The starting design was a 65-residue minibinder modelled against a bacterial acyl-CoA dehydrogenase. All structures and effects described here were computed, and none rests on a binding measurement.

Target sequence: MRLVPTEEQSELRSVLRSLFVKECTPELVRKWKAAGSESAGTVFPDSLWRALTEMGVFGLALEEELGGAGATLNELGIFYSEAGRALCPSIVYSTLAFGIALDRLAGQEMREQYLPRVAAGELRAGVALWDAADAHNVKPTLTATRADGGWTLSGLLPFVENAELAELLLVTATATVFAEPDRVLGLLVEPGGQGWRSTWQPTIAGEHQYRVELDGLFVPDERVLAGNAGLALVDVRWVADVVTALQCVEMSGGGAAVLERTVDYVRTREQFGRPIGIFQAVQHIVADIHIALEASRLSADSAVWWLARGEQAGRNVAIAKMHASEAYKWATLNAHQVHGGMGYVRETDLHLWSERAKVSEIRGGTADVAARWLEEEIGLVH

Starting design: MTKEEFKQMMREEYGYRPFKDVIEAFKEYKKNGGEPTPEILYLMAEIYQKIIQNEVKEELGIEDR

Predicted complex (target, then binder):
Amino acid sequence: MRLVPTEEQSELRSVLRSLFVKECTPELVRKWKAAGSESAGTVFPDSLWRALTEMGVFGLALEEELGGAGATLNELGIFYSEAGRALCPSIVYSTLAFGIALDRLAGQEMREQYLPRVAAGELRAGVALWDAADAHNVKPTLTATRADGGWTLSGLLPFVENAELAELLLVTATATVFAEPDRVLGLLVEPGGQGWRSTWQPTIAGEHQYRVELDGLFVPDERVLAGNAGLALVDVRWVADVVTALQCVEMSGGGAAVLERTVDYVRTREQFGRPIGIFQAVQHIVADIHIALEASRLSADSAVWWLARGEQAGRNVAIAKMHASEAYKWATLNAHQVHGGMGYVRETDLHLWSERAKVSEIRGGTADVAARWLEEEIGLVH
Amino acid sequence: MTKEEFKQMMREEYGYRPFKDVIEAFKEYKKNGGEPTPEILYLMAEIYQKIIQNEVKEELGIEDR
Repeated sequence: MRLVPTEEQSELRSVLRSLFVKECTPELVRKWKAAGSESAGTVFPDSLWRALTEMGVFGLALEEELGGAGATLNELGIFYSEAGRALCPSIVYSTLAFGIALDRLAGQEMREQYLPRVAAGELRAGVALWDAADAHNVKPTLTATRADGGWTLSGLLPFVENAELAELLLVTATATVFAEPDRVLGLLVEPGGQGWRSTWQPTIAGEHQYRVELDGLFVPDERVLAGNAGLALVDVRWVADVVTALQCVEMSGGGAAVLERTVDYVRTREQFGRPIGIFQAVQHIVADIHIALEASRLSADSAVWWLARGEQAGRNVAIAKMHASEAYKWATLNAHQVHGGMGYVRETDLHLWSERAKVSEIRGGTADVAARWLEEEIGLVH
Repeated sequence: MTKEEFKQMMREEYGYRPFKDVIEAFKEYKKNGGEPTPEILYLMAEIYQKIIQNEVKEELGIEDR
């Protein structure tokens, strides 16, 4: 396992850092957070999206024949780290998750139809493939019924990120045509129209989350991944593990930004005529934040490294999620303690990371949920 | 071995070993009547982080023990 970045990887990080400083300001984040569902399109981050497209971010881990850069999940992890640092709008992540999922789960014809459009920044998309409270639970909540030339979908997707901004949503459904309980349909759904209803459910961080009800929504056969063969749940689980690992990298990036802000604050804020960073109690808090974030970063990068090799890494992902959920939350809580009342005023922006950390802590499961993943993955269950 | 003796041994000895050895140690702990409580699962995550940290230090050519 190699976690020390190459020269090329360090250069990619540097370029992305500069891009995000310019294109993903706290002002953009506040506007995105403040937008309601009906106004999300008017505050869409067009300049950021275009800059990411021109850099090739949406195709970074896609093969060159699909319009990608032919890089690995390790380079995509570098993007997630820098994006997390800057509090990147979640529509970027939803579209990247769609690209990862379609590349793994679809046949070559469907990959050639859609992935070049993802890579070109021409398709906003998302996924609803697992339980929002337990990413190891990939059991579908939708039922598919055979219809003439396709399928009708019914059921509830209780927590779908960016559902109303997505042009396509990748979902799974149970279908009676599969005798085996581990086979599911994979389908591309267009949001809106007959049989679609969504209810906006914003998070404390202002992320665009939706409850989606489907009532006989028709999906034509050409939008069914793998057709009658269906998808193995183990492959859907691999996608869930990749997205979870990348979210852990995102959280480590967000935590690093919090630590940097806290270090700058303790060096410049004075009490008793001296910088507060000279007091041992403050130094211990900052050191503990750094230790926790380093554990989070290393475990997240390790999980991505194993997944980039195409290997099953469920135990590495569980450990990464345990560290990431605790480290980011704890970093923000202790940063607020060090900043005092100034950390809660809008002018300092620290609260933007605290809100994101709270949402990220529970996204796909808590640390305790991930500990149960670990117990299962290593065979300690009763 | 007591839970506290097991935790001490894991922290002192297993941060430099392959993660498969850590998994085997926890299975042996359970086989000998130990409980796989949340505390024990978080210890495993702590040891794994140490293993990664030591592997990175070796890549950089530094030593920290």

Binder helix 3 supplied most of the interface. Its L41, Y42, M44 and A45 lay against target helices bearing I319, M322, H323 and the stretch from D368 to I378. Further along, binder Y48, Q49, I52 and Q53 met the target surface around A295, L298 and S302, while binder V56, E59 and L60 reached the target's N-terminal loop. From helix 2, F19 and I23 rested on target R315, and binder K30 hydrogen-bonded to the target's C-terminal backbone.

## Mutant 1: K27W

K27W, in binder helix 2, was disfavored by the calculation. The lysine had only grazed target I378 and L380. Tryptophan offered these residues more nonpolar surface, but the mutant could not be placed reliably, leaving the cause unclear.

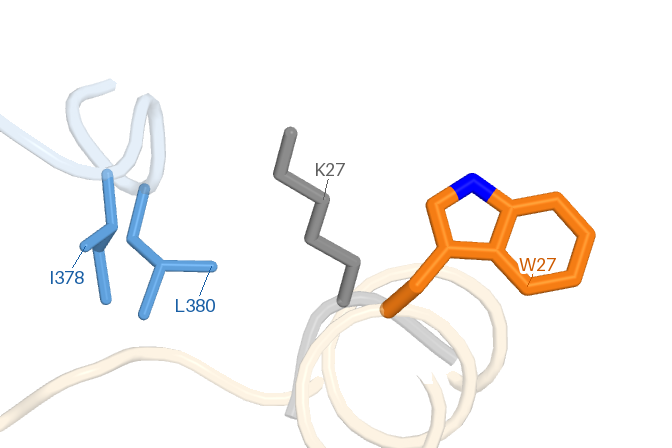
K27W overlaid on the earlier pose near target I378 and L380, with the old side chain gray, the new one orange and target residues blue. In every panel, a dashed line is a polar contact in that particular model; the text follows the consensus of the predictions, so the two can differ.

## Mutant 2: L41H

L41H, in helix 3, weakened predicted binding relative to the start. Leucine had rested against target A371 and E375. A polar ring may suit that spot less well than an aliphatic chain, although no dependable pose was available to show this.

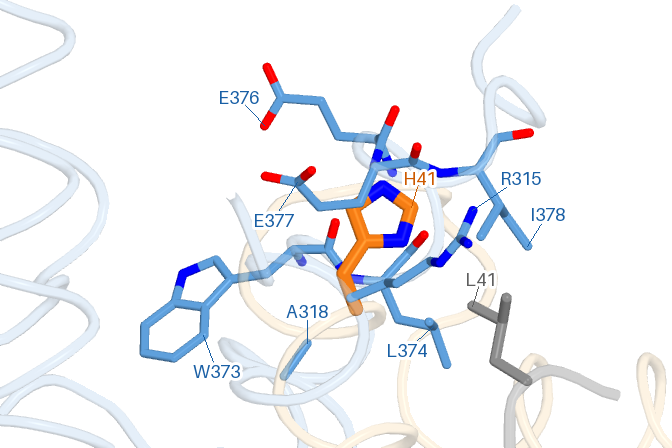
L41H superimposed on the earlier pose, with target residues including W373, L374 and I378.

## Mutant 3: L41Y

With L41Y, the design was a poorer predicted binder than the start. Its placement was uncertain, but tyrosine may be too bulky or rigid for the space leucine occupied beside target A371 and E375.

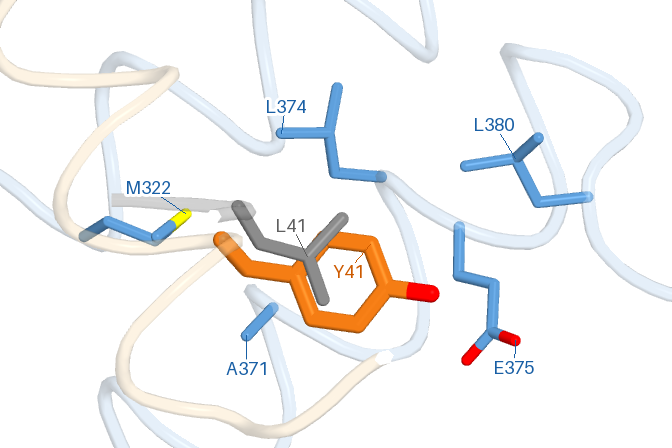
L41Y among target M322, A371, L374, E375 and L380.

## Mutant 4: E55F

E55F, in helix 3, gave weaker predicted binding. The glutamate had made only glancing contact with target M1. Phenylalanine can pair well with methionine, but the model settled on no trustworthy arrangement, so contacts could not explain the loss.

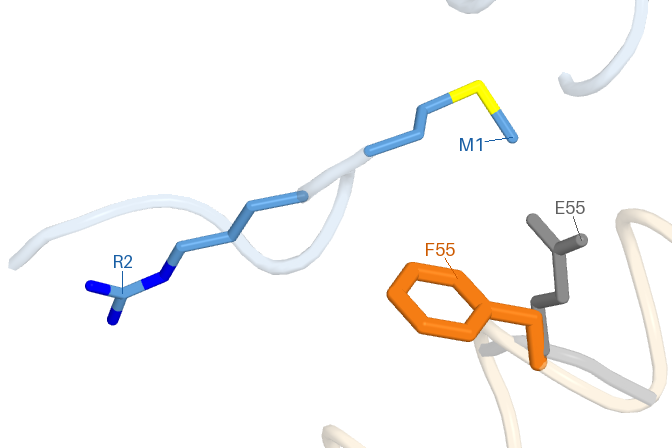
E55F laid onto the earlier pose beside target M1 and R2.

## Mutant 5: E59Y

E59Y, late in helix 3, was disfavored relative to the start. Glutamate had lain against target R2 and V4 and hydrogen-bonded to the backbone of target L3. Removing the carboxylate may have loosened this hold on the loop, though the mutant's pose was unresolved.

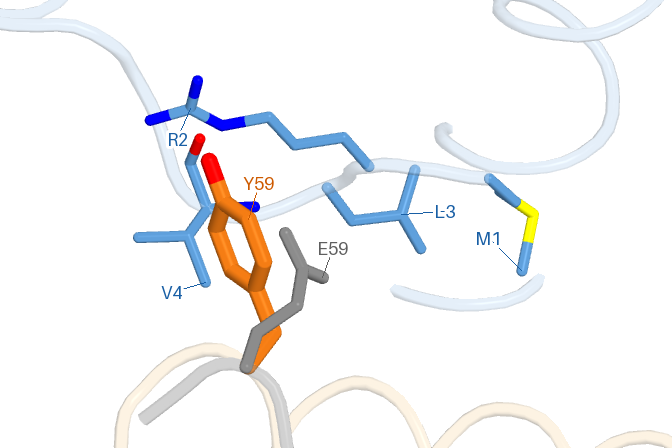
E59Y overlaid on the earlier pose along target M1 to V4.

## Mutant 6: Y48F

Y48F, in helix 3, left predicted binding about the same, and the start remained the best design so far. Tyrosine had contacted target I319 and hydrogen-bonded to target S302 and N316. Phenylalanine keeps the ring without the hydroxyl, suggesting that these bonds added little, a tentative reading in the absence of a reliable pose.

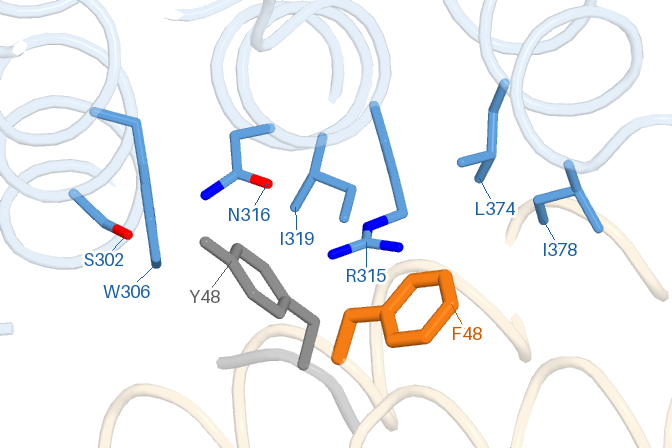
Y48F with target residues including S302, W306, N316 and I319.

## Mutant 7: P38L

P38L, early in helix 3, made a far better predicted binder and was carried forward. Proline had formed no lasting contact, whereas leucine packed against target D368 and R372, presumably along their carbon atoms. Binder Y42 also gained contact with target A367 and a hydrogen bond to the backbone of target D368. The longer side chain probably helped seat this end of the helix.

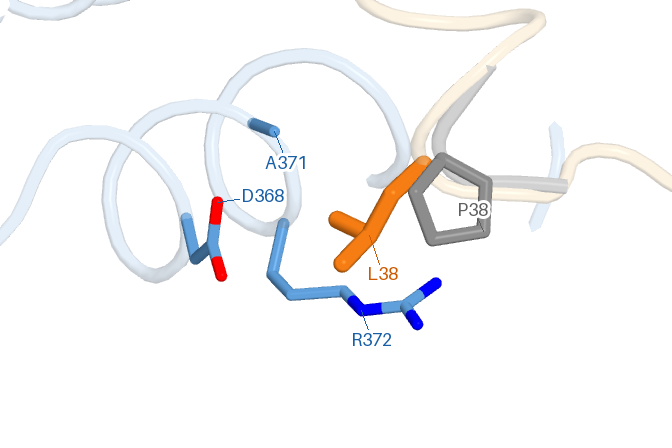
P38L beside target D368, A371 and R372.

## Mutant 8: I52H

Adding I52H to the P38L design made predicted binding far weaker. From helix 3, isoleucine had touched target M1, L298 and S299, of which histidine retained only M1. Binder E59 also lost its hydrogen bonds to the backbone of target L3 and V4. The polar ring apparently fitted this largely nonpolar patch badly and unsettled the neighboring loop contacts.

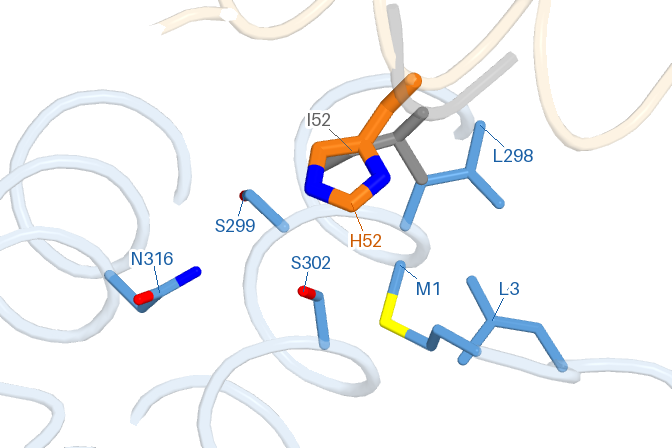
I52H with target residues including M1, L298 and S299.

## Mutant 9: K20D

K20D, in helix 2, was strongly favored by the calculation, and P38L+K20D became the best design so far. Lysine had no stable partner on the target, while aspartate formed a salt bridge with target R315. The charge reversal plausibly replaced repulsion with attraction at an arginine already contacted by binder F19 and I23.

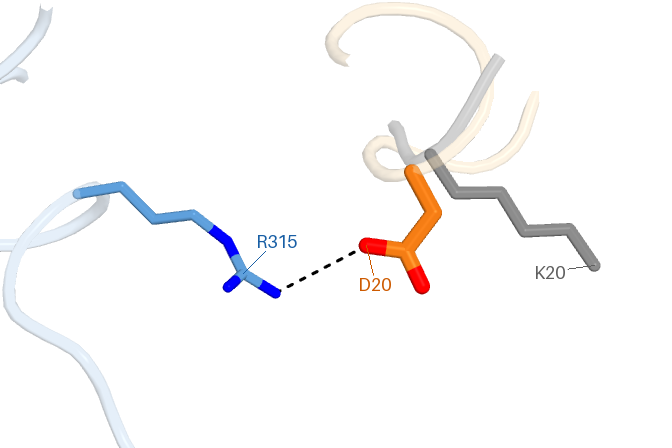
K20D next to target R315.

## Mutant 10: Y48I

Y48I produced a poorer predicted binder than P38L+K20D. Isoleucine still touched target I319 but lost the hydrogen bonds to target S302 and N316. New contacts from binder Q49 to target H323 and from binder E55 to target M1 did not compensate. Since Y48F had been roughly neutral, albeit in the starting design, losing the ring probably mattered more than losing the hydroxyl.

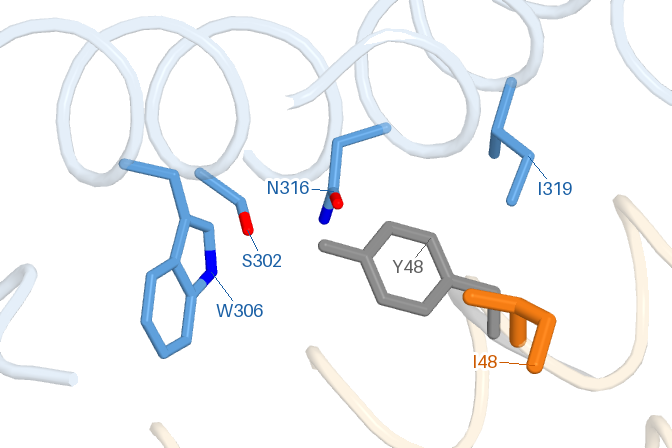
Y48I among target S302, W306, N316 and I319.

## Mutant 11: L41F

With L41F, predicted binding was much weaker than for the best design so far. Leucine had nestled against target A371, R372 and E375, and no convincing pose emerged for its replacement. Taken with the histidine and tyrosine results, this suggested that rings fit poorly here, whether polar or not.

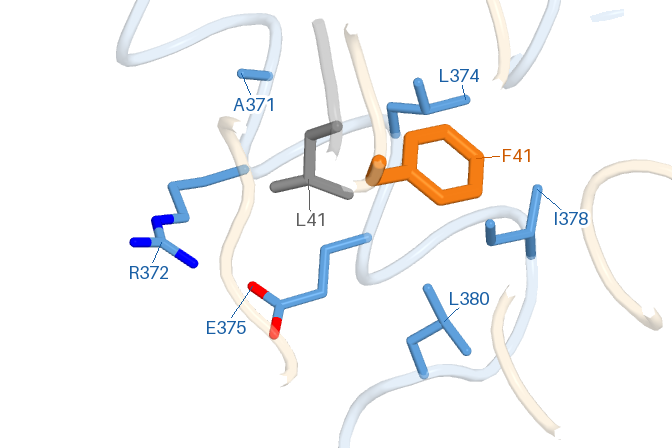
L41F superimposed on the earlier pose, with target residues including A371, R372 and E375.

## Mutant 12: I52Q

I52Q was heavily disfavored by the calculation. Glutamine formed a hydrogen bond to target S302 but gave up isoleucine's packing against target M1, L298, S299 and S302. As with histidine, a polar group seemed a poor exchange for hydrophobic contact at this position.

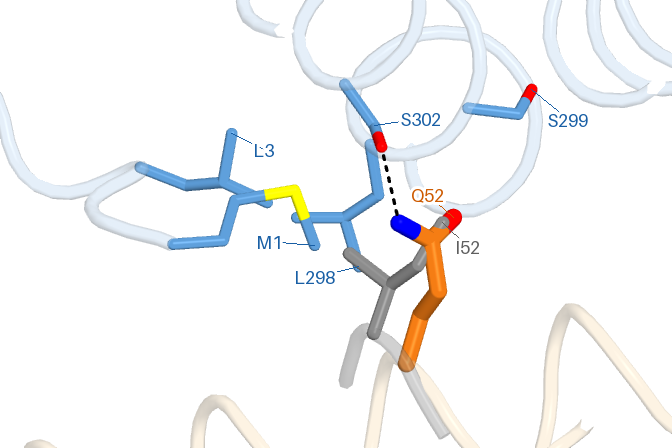
I52Q surrounded by target M1, L3, L298, S299 and S302.

## Mutant 13: Q49V

Q49V, in helix 3, strengthened predicted binding, making P38L+K20D+Q49V the best design so far. Valine kept glutamine's contact with target A295 and also reached target H323, while binder Q53 gained a hydrogen bond to target E294. Contacts lapsed between binder P36 and target E375 and between binder I52 and target S299. A compact nonpolar side chain may fill this space without the cost of burying an amide.

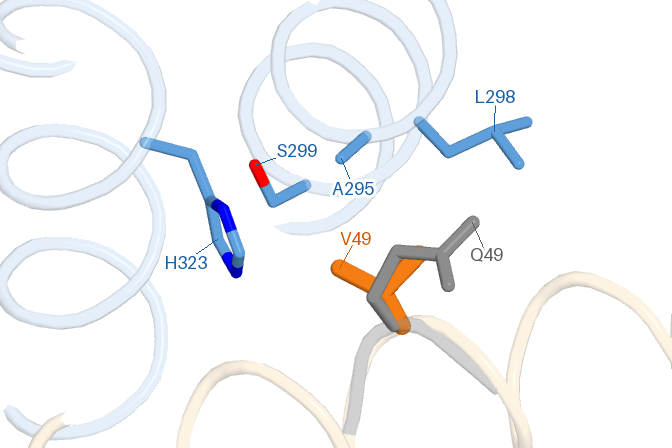
Q49V with target A295, L298, S299 and H323.

## Mutant 14: I52V

I52V made little difference to predicted binding and was not retained. Valine preserved isoleucine's contacts with target M1 and L298. Elsewhere, binder Y48 gained packing against target S302, and binder E59 lost a salt bridge with target R2. Position 52 appeared to tolerate a smaller side chain that was still branched and nonpolar.

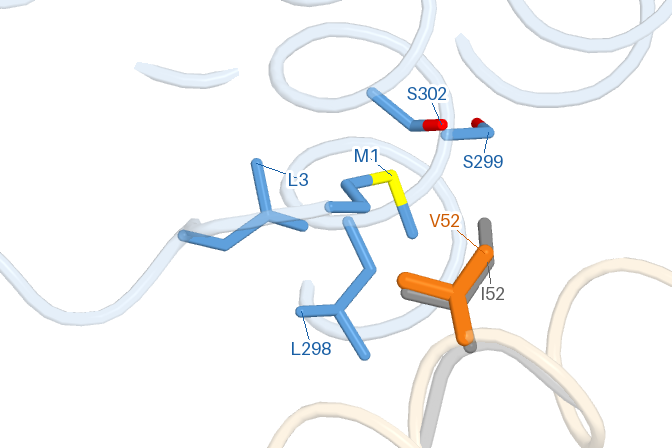
I52V among target M1, L3, L298, S299 and S302.

## Mutant 15: F19L

F19L, in helix 2, gave about as good a predicted binder as the best design so far, which stayed unchanged. Phenylalanine had touched target R315 and I319, whereas leucine reached only R315. The lost contact may have been dispensable because binder A45 and Y48 also covered target I319.

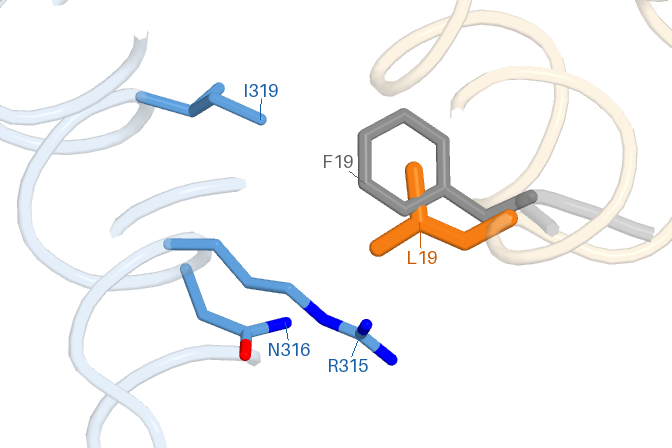
F19L near target R315, N316 and I319.

## Mutant 16: L41P

L41P led to weaker predicted binding. Proline kept leucine's contacts with target A371 and E375 and added target L374, which binder M44 no longer touched. Binder K27 gained a hydrogen bond to the backbone of target I378, and binder Y42 reached target A371. These contacts did not account for the decline; proline, lacking a backbone amide hydrogen, may have strained helix 3.

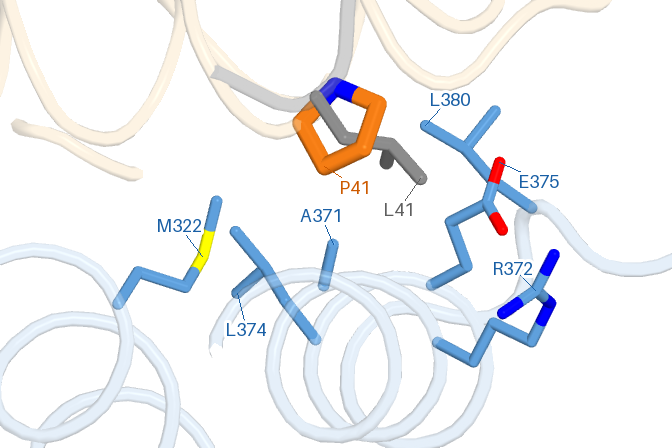
L41P with target residues including A371, L374 and E375.

## The final design and the target's preferences

The best design overall was P38L+K20D+Q49V, a far better predicted binder than the start, with a confidently modelled interface.

Final sequence: MTKEEFKQMMREEYGYRPFDDVIEAFKEYKKNGGEPTLEILYLMAEIYVKIIQNEVKEELGIEDR

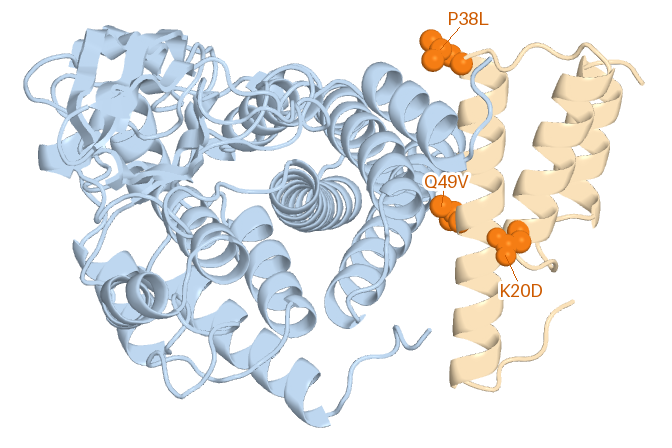
The whole final complex, with the target pale blue, the binder pale orange and side chains that differ from the start as orange spheres.

The predictions favored a binder whose helix 3 presented aliphatic side chains to the target: leucine at 38 against target D368 and R372, leucine at 41 against target A371 and E375, valine at 49 against target A295 and H323, and isoleucine or valine at 52 against target M1 and L298. They also favored an aromatic ring at binder position 48 near target I319, aspartate at 20 opposite target R315, and glutamate over tyrosine at 59 beside the target's N-terminal loop. Binder position 19 accepted phenylalanine or leucine. Binder Y42, M44 and A45 sat centrally in the interface but were not varied.

The substitutions to avoid in the binder, according to the calculation, were rings or proline at 41, polar side chains at 52, isoleucine at 48, and large aromatics at the peripheral positions 27 and 55.